# Fitting a minibinder to a DUF721 protein

How can a small protein cover a surface where charged side chains, nonpolar patches and exposed backbone lie side by side? This site on a DUF721 domain-containing protein from unclassified Acidobacteriota poses that problem, with an arginine-rich helix next to a strand.

Target sequence: MRQFPAAGVNRLNEMVKAVRRRQGWGDISAVVDPPLRPEHPPVLRLEKSGTTLCVPIDVRAVEQAMRTGQESPLLVEIKQGFLRILKAAERREKVFRPAGPPRKGRSF

Starting binder, 79 residues: SAEEAFANLLDMSNGIENAKKYKGPAYVSLNGRMKKLDLKEFKEEFEKNKKIAEKELGDSPEVQELISEMEEDVKEVEQ

Predicted structure:
């Protein structure tokens, strides 16, 4: 018996790719990892410009989407995750702002 | 490192917002490991990373704003 249905993780990854493509977020790395144990949620790992976030995905929403095809709540959660990595990456930029020539000063 | 501490704070800010929404534990990535934190554990990790970030980056208004937002989120979850 599978620990977590591979079809569920594959479907999540396809939905994530679709959201990324539709919104034009090709510069964001986004992968769903299967949970290591059945009681853990799958995790959407997002990365942009050195900033990483982990978004747990409600396993019941995944099961509902697979069983009934009603994907809208899950798609909203995925989109919110992308919006959060975008904001997080922007915040990191404001703090660390890639430096031009190495000169001390107010570069942020 | 200051960059790691700030990255942890960003992830924890995302985790506490999710915990508020679902009224449950926070799922966060700390130093590359996913953890499930109750409120007490979250506050402990927050203080650790806050201390490091404030030492190296405390003059940054963005860092202070993030910390303040997280402090408010923690209080909200406690209620």
């Amino acid at each position: 018996m599978r620990q977590f249905p591979a079809a569920g993780v594959n479907r999540l990854n396809e939905m994530v790719k679709a959201v990324r493509r539709r919104q034009g977020w090709g510069d964001i790395s986004a992968v769903v990892d299967p949970p290591l144990r059945p009681e853990h949620p799958p995790v959407l790992r997002l990365e942009k410009s050195g900033t990483t976030l982990c978004v747990p995905i409600d396993v019941r929403a995944v099961e509902q989407a697979m069983r009934t095809g009603q994907e809208s709540p899950l798609l909203v959660e995925i989109k919110q995750g992308f919006l959060r990595i975008l904001k997080a990456a922007e915040r990191r930029e404001k703090v660390f702002r890639p430096a031009g020539p190495p000169r001390k000063g107010r570069s942020f | 490192s200051a960059e790691e501490a700030f990255a942890n704070l960003l992830d924890m800010s995302n985790g506490i917002e999710n915990a508020k929404k679902y009224k449950g534990p926070a799922y966060v990535s700390l130093n590359g490991r996913m953890k499930k934190l109750d409120l007490k554990e979250f506050k402990e990790e927050f203080e650790k990373n806050k201390k490091i970030a404030e030492k190296e980056l405390g003059d940054s208004p963005e860092v202070q704003e993030l910390i303040s937002e997280m402090e408010e989120d923690v209080k909200e979850v406690e209620q």

All structures and changes in binding described here come from computation, not experiment. Each step mutates the parent sequence, meaning the best binder so far, which is replaced only when a variant improves on it.

## 1. F6W

F6, in the binder's first helix, rests against target R92, V95 and F96. What does a larger ring do here?

Result: Predicted binding is about the same. Tryptophan keeps those partners and adds target R91, while binder L10, D11 and N14 lose packing, perhaps cancelling any gain.

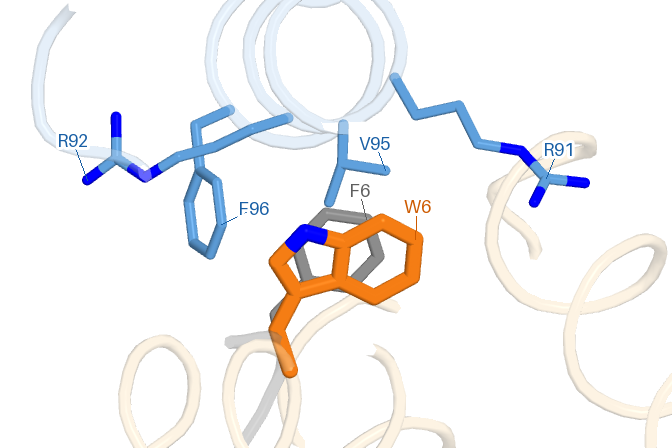
F6W beside target R91, R92, V95 and F96, with the old side chain gray, the new one orange and target residues blue. Each close-up shows one of several predicted models, with close polar atoms joined by dashes; a bond that most other predictions lack is treated as absent in the text.

## 2. L10E

One turn along, binder L10 touches target A88 and R91. What if it becomes an acid?

Result: Computed binding holds level. Glutamate still meets A88 and forms a salt bridge with R91, but binder E62 loses its own bridge to that arginine, suggesting an even trade.

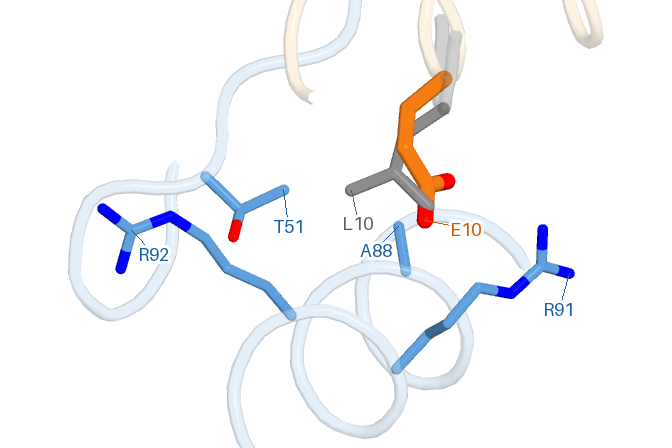
L10E with target T51, A88, R91 and R92.

## 3. E65D

E65, in the binder's third helix, only grazes target R91. Does shortening it matter?

Result: The variant roughly ties with the parent sequence in silico. Aspartate also just brushes R91, so this position probably contributes little.

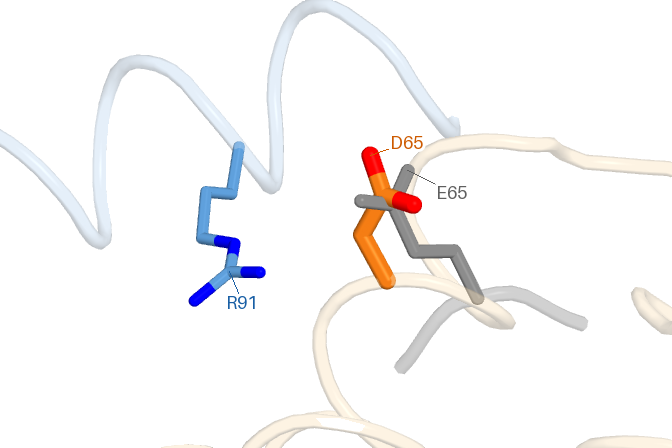
E65D near target R91.

## 4. E62N

In the same helix, binder E62 lies against target R91, K94 and V95 and forms a salt bridge with R91. How does a neutral amide fare?

Result: By the score, little changes. Asparagine touches only K94. The bridge seems dispensable, possibly because binder E69 also pairs with R91.

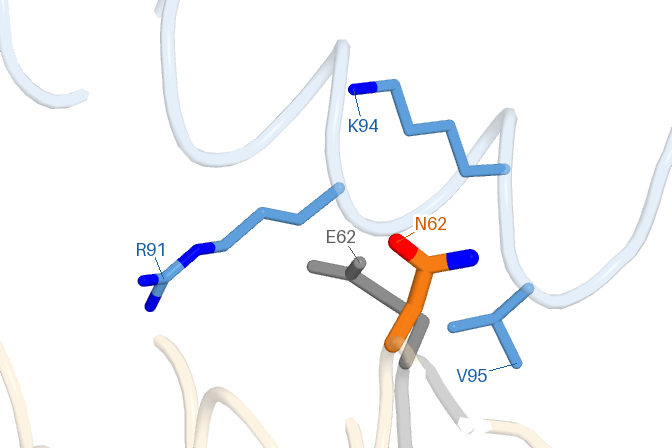
E62N with target R91, K94 and V95.

## 5. N18F

N18, in the binder's first helix, hydrogen-bonds to target R84. What happens with an aromatic ring in its place?

Result: Predicted binding is far stronger, and N18F enters the parent sequence. The ring settles against target V55, P56 and R84. Burying this largely nonpolar surface is probably worth more than the lost hydrogen bond.

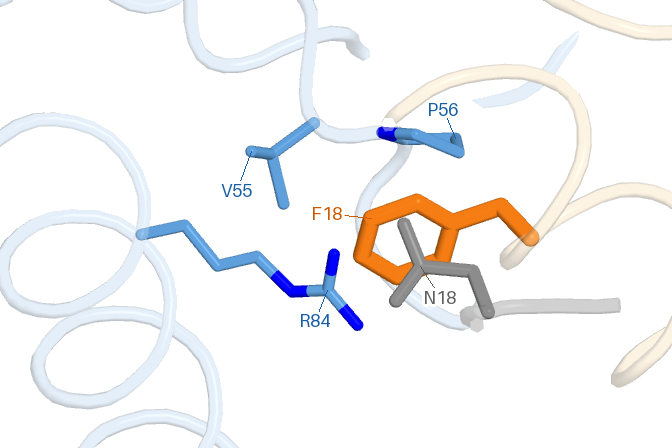
N18F with target V55, P56 and R84.

## 6. F6G, N14I and L57I

Binder F6 and second-helix L57 both cover target V95 and F96, and F6 also meets R92. Binder N14 touches target L53 and hydrogen-bonds to R84 and the C54 backbone. What follows from mutating all three?

Result: Computed binding goes down sharply. No reliable bound arrangement emerges, so new contacts cannot be read. Trading a ring for flexible glycine could cost both packing and helix stability, but no single mutation can be blamed.

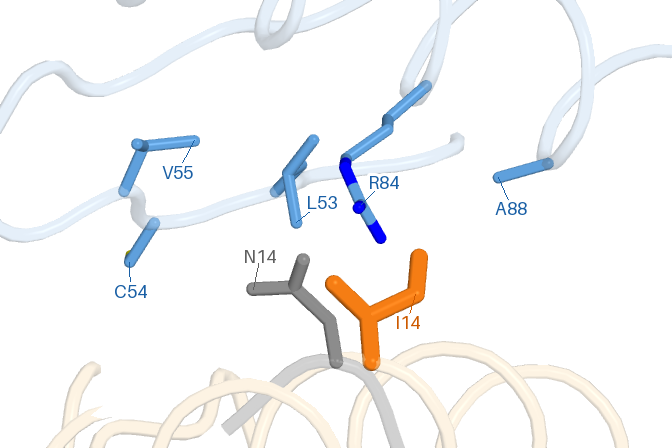
N14I with target L53, C54, V55, R84 and A88.

## 7. E3R, E17N and L57I

In the binder's first helix, E3 pairs with target R92 and touches F96, while E17 pairs with target R84. What if both acids go, and binder L57, beside target V95 and F96, becomes isoleucine?

Result: Predicted binding is essentially unchanged. Binder R3 keeps F96 but sits near the like-charged R92, N17 has no lasting partner, and the isoleucine keeps leucine's contacts. Neither salt bridge appears essential, though new contacts at binder F6, L10 and D11 may compensate.

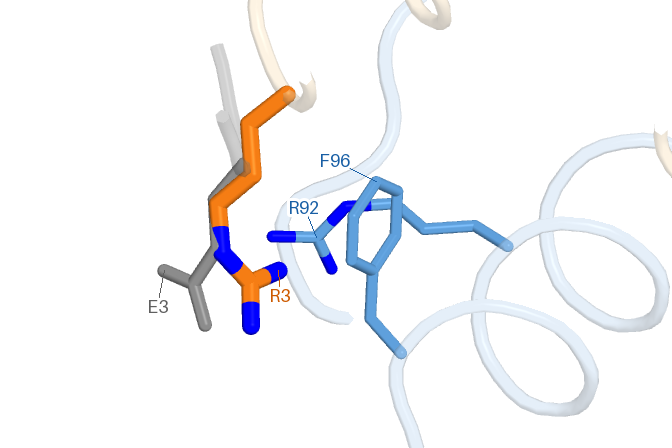
E3R with target R92 and F96.

## 8. A7E

A7, in the binder's first helix, lightly brushes target G50. How does a long acidic side chain do here?

Result: It underperforms heavily in silico. Glutamate lies against target R92 and forms a salt bridge with it, so the contacts do not explain the drop.

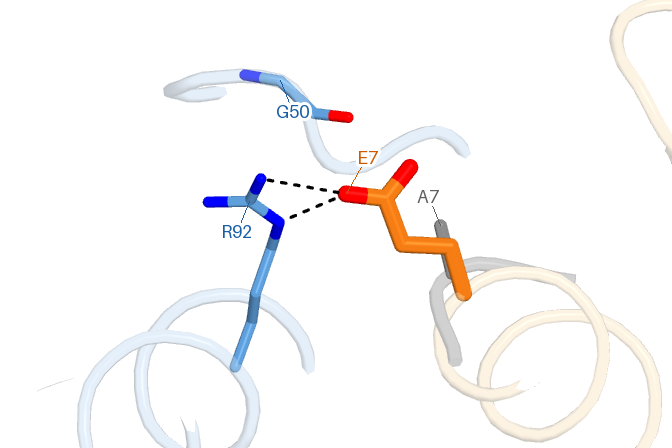
A7E with target G50 and R92.

## 9. E62R

Binder E62 pairs with target R91 and touches V95. What does reversing its charge do?

Result: Predicted binding is much weaker. Arginine leaves both partners for the positively charged target K94, and binder F18 loses some packing. Since neutral asparagine is tolerated in step 4, repulsion is a likelier cause than the missing bridge.

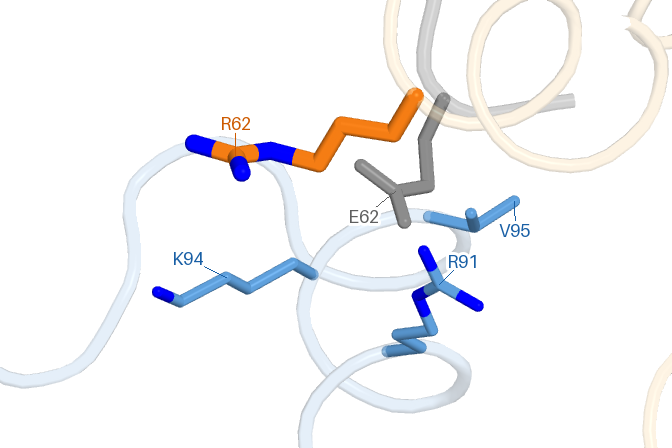
E62R with target R91, K94 and V95.

## 10. E3D, Y22E and L66N

Binder E3 meets target R92 and F96, first-helix Y22 skims target D58 and E77, and third-helix L66 leans on target R91. How do these three mutations fare together?

Result: The variant is far inferior by the score. Binder D3 keeps its partners, but E22 brings negative charge near D58, and N66 hardly reaches R91. Repulsion and lost packing may both contribute.

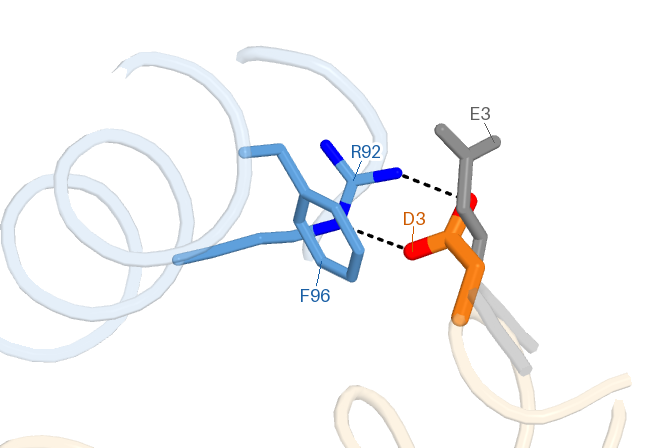
E3D with target R92 and F96.

## 11. L66D

Binder L66 makes nonpolar contact with target R91. What if it offers an opposite charge instead?

Result: Computed binding goes down. Aspartate touches R91 and forms a salt bridge, but binder E62 and E69 both lose theirs. Three acids may be too many around one arginine.

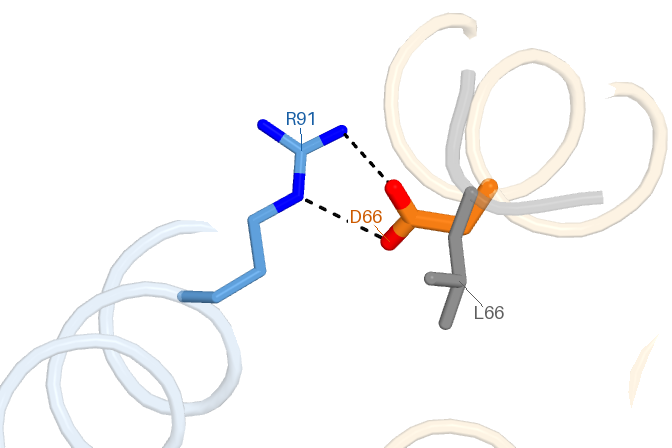
L66D beside target R91.

## 12. S29I

S29, in the binder's first strand, is in faint contact with target T52 and C54. What does a branched nonpolar residue do?

Result: It underperforms the parent sequence in silico. Isoleucine reaches target R45 and C54, and the added contacts offer no clear reason for the decline.

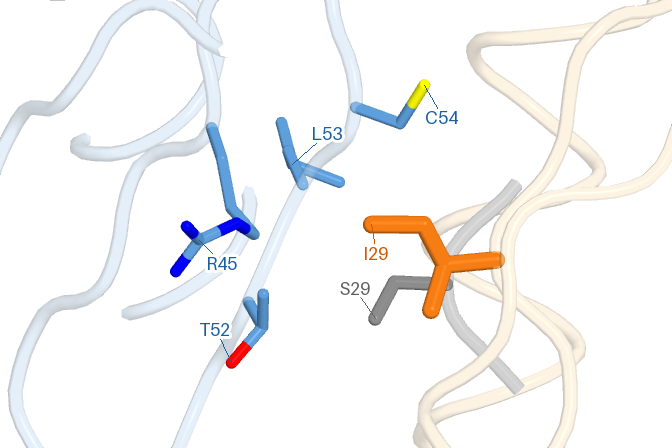
S29I with target R45, T52, L53 and C54.

## 13. D11Q

D11, in the binder's first helix, now scarcely reaches target T52, L53 and C54. What about a longer, neutral amide?

Result: Computed binding goes up, and D11Q is carried forward. Glutamine hydrogen-bonds to the backbone of T52 and C54 and rests on L53. An amide can both donate and accept hydrogen bonds, which probably suits this exposed strand.

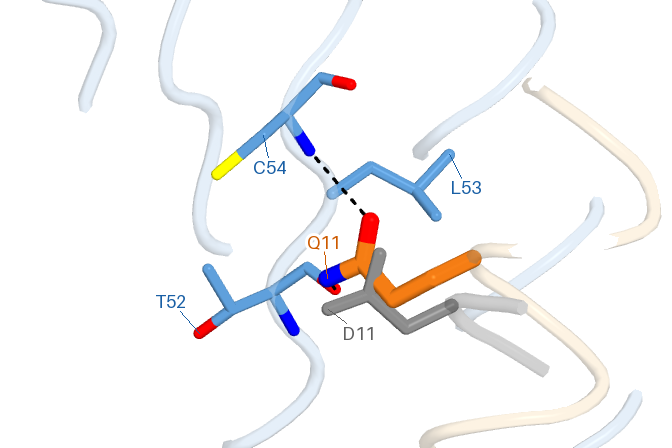
D11Q with target T52, L53 and C54.

## 14. E3D, L10P and E65S

Binder E3 contacts target R92 and F96, L10 covers target A88 and R91, and E65 grazes that same R91. What comes of aspartate, proline and serine at these positions?

Result: Predicted binding is weaker. Binder D3 keeps its bridge but loses F96, P10 makes only glancing contacts, and S65 has no stable partner. Proline tends to disrupt helices and is a plausible cause, though it is not tested alone.

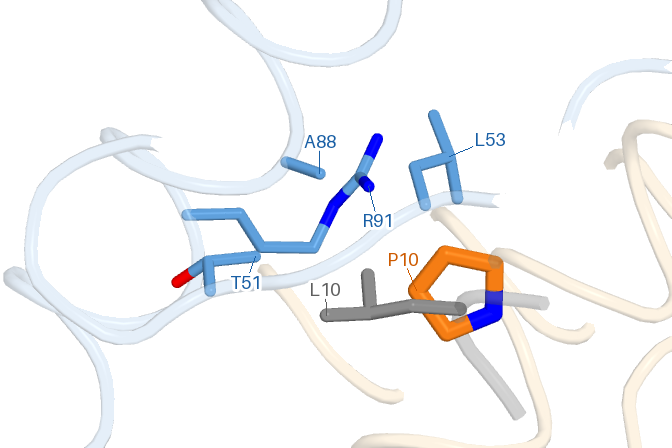
L10P with target T51, L53, A88 and R91.

## 15. A7E, Q11N and N14V

Binder A7 now has no regular partner, Q11 engages target T52, L53 and C54, and N14 touches target V55 and hydrogen-bonds to the C54 backbone. What if these three successive helical turns change together?

Result: The variant outperforms the parent sequence in silico and replaces it. Binder E7 touches T52 and hydrogen-bonds to its backbone, N11 keeps glutamine's contacts, and V14 nestles against target L53, V55 and R84. The trio may fit the strand better, but the credit cannot be divided. E7 also has a different partner than in step 8, suggesting that its effect depends on its neighbours.

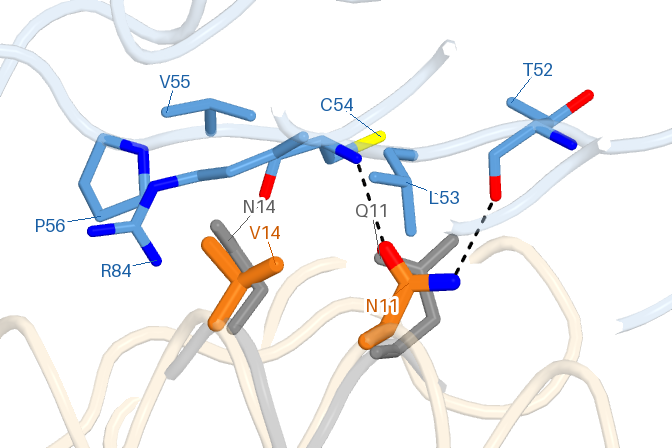
N14V and Q11N with target T52, L53, C54, V55, P56 and R84.

## 16. E7M

Binder E7 lies against target T52 and hydrogen-bonds to its backbone. How does methionine compare?

Result: The two are about equal by the score, so glutamate stays. Methionine touches target T51 and T52, and this packing may offset the lost hydrogen bond.

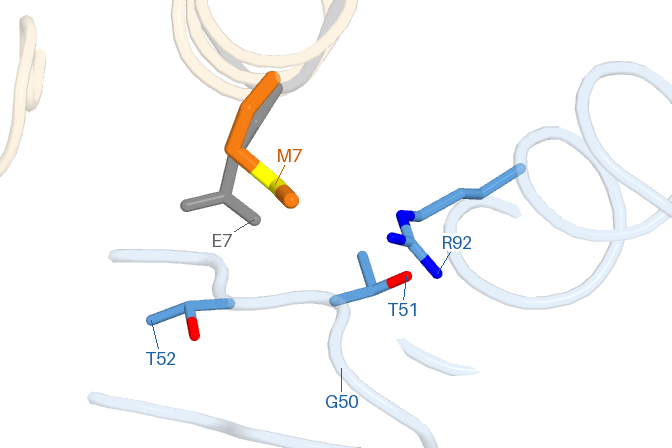
E7M with target G50, T51, T52 and R92.

## Which design ranks highest?

The variant from step 15 ranks highest. It differs from the start by A7E, D11N, N14V and N18F, and has far stronger predicted binding and a confidently modelled interface.

Final sequence: SAEEAFENLLNMSVGIEFAKKYKGPAYVSLNGRMKKLDLKEFKEEFEKNKKIAEKELGDSPEVQELISEMEEDVKEVEQ

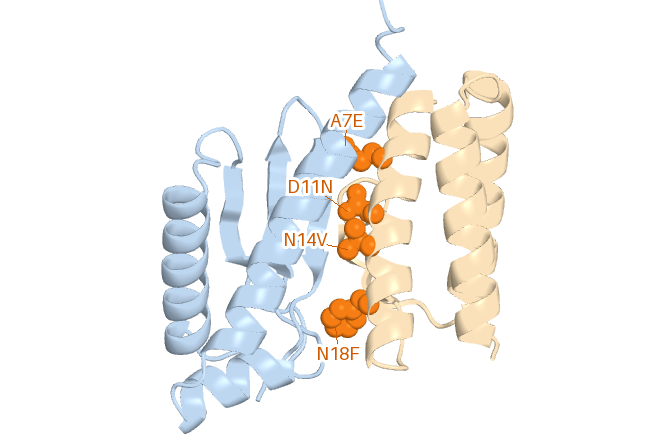
The final complex, with the target pale blue, the binder pale orange and side chains that differ from the start as orange spheres.

## What does this target want from a binder?

Along the target's strand, the predictions favor phenylalanine at binder position 18, near target P56, and a neutral amide at 11, bonded to the backbone of target T52 and C54. Single mutations support both. Valine at 14 is favored as part of a combination, in which position 7 accepts glutamate or methionine.

Along the target's helix, the best models keep an aromatic ring at binder position 6 and aliphatic residues at 57 and 63, around the patch formed by target V95 and F96. Binder L66 covers target R91, flanked by binder acids E62 and E69. Individual salt bridges from positions 3, 17 and 62 appear replaceable.

The predictions disfavor arginine at binder position 62, aspartate at 66, isoleucine at 29, and glutamate at 7 alongside the original D11 and N14. Glycine at 6, proline at 10, glutamate at 22 and asparagine at 66 are suspect, though seen only in combinations. Despite the target's many arginines, the predictions favor well-placed packing and backbone hydrogen bonds over extra salt bridges.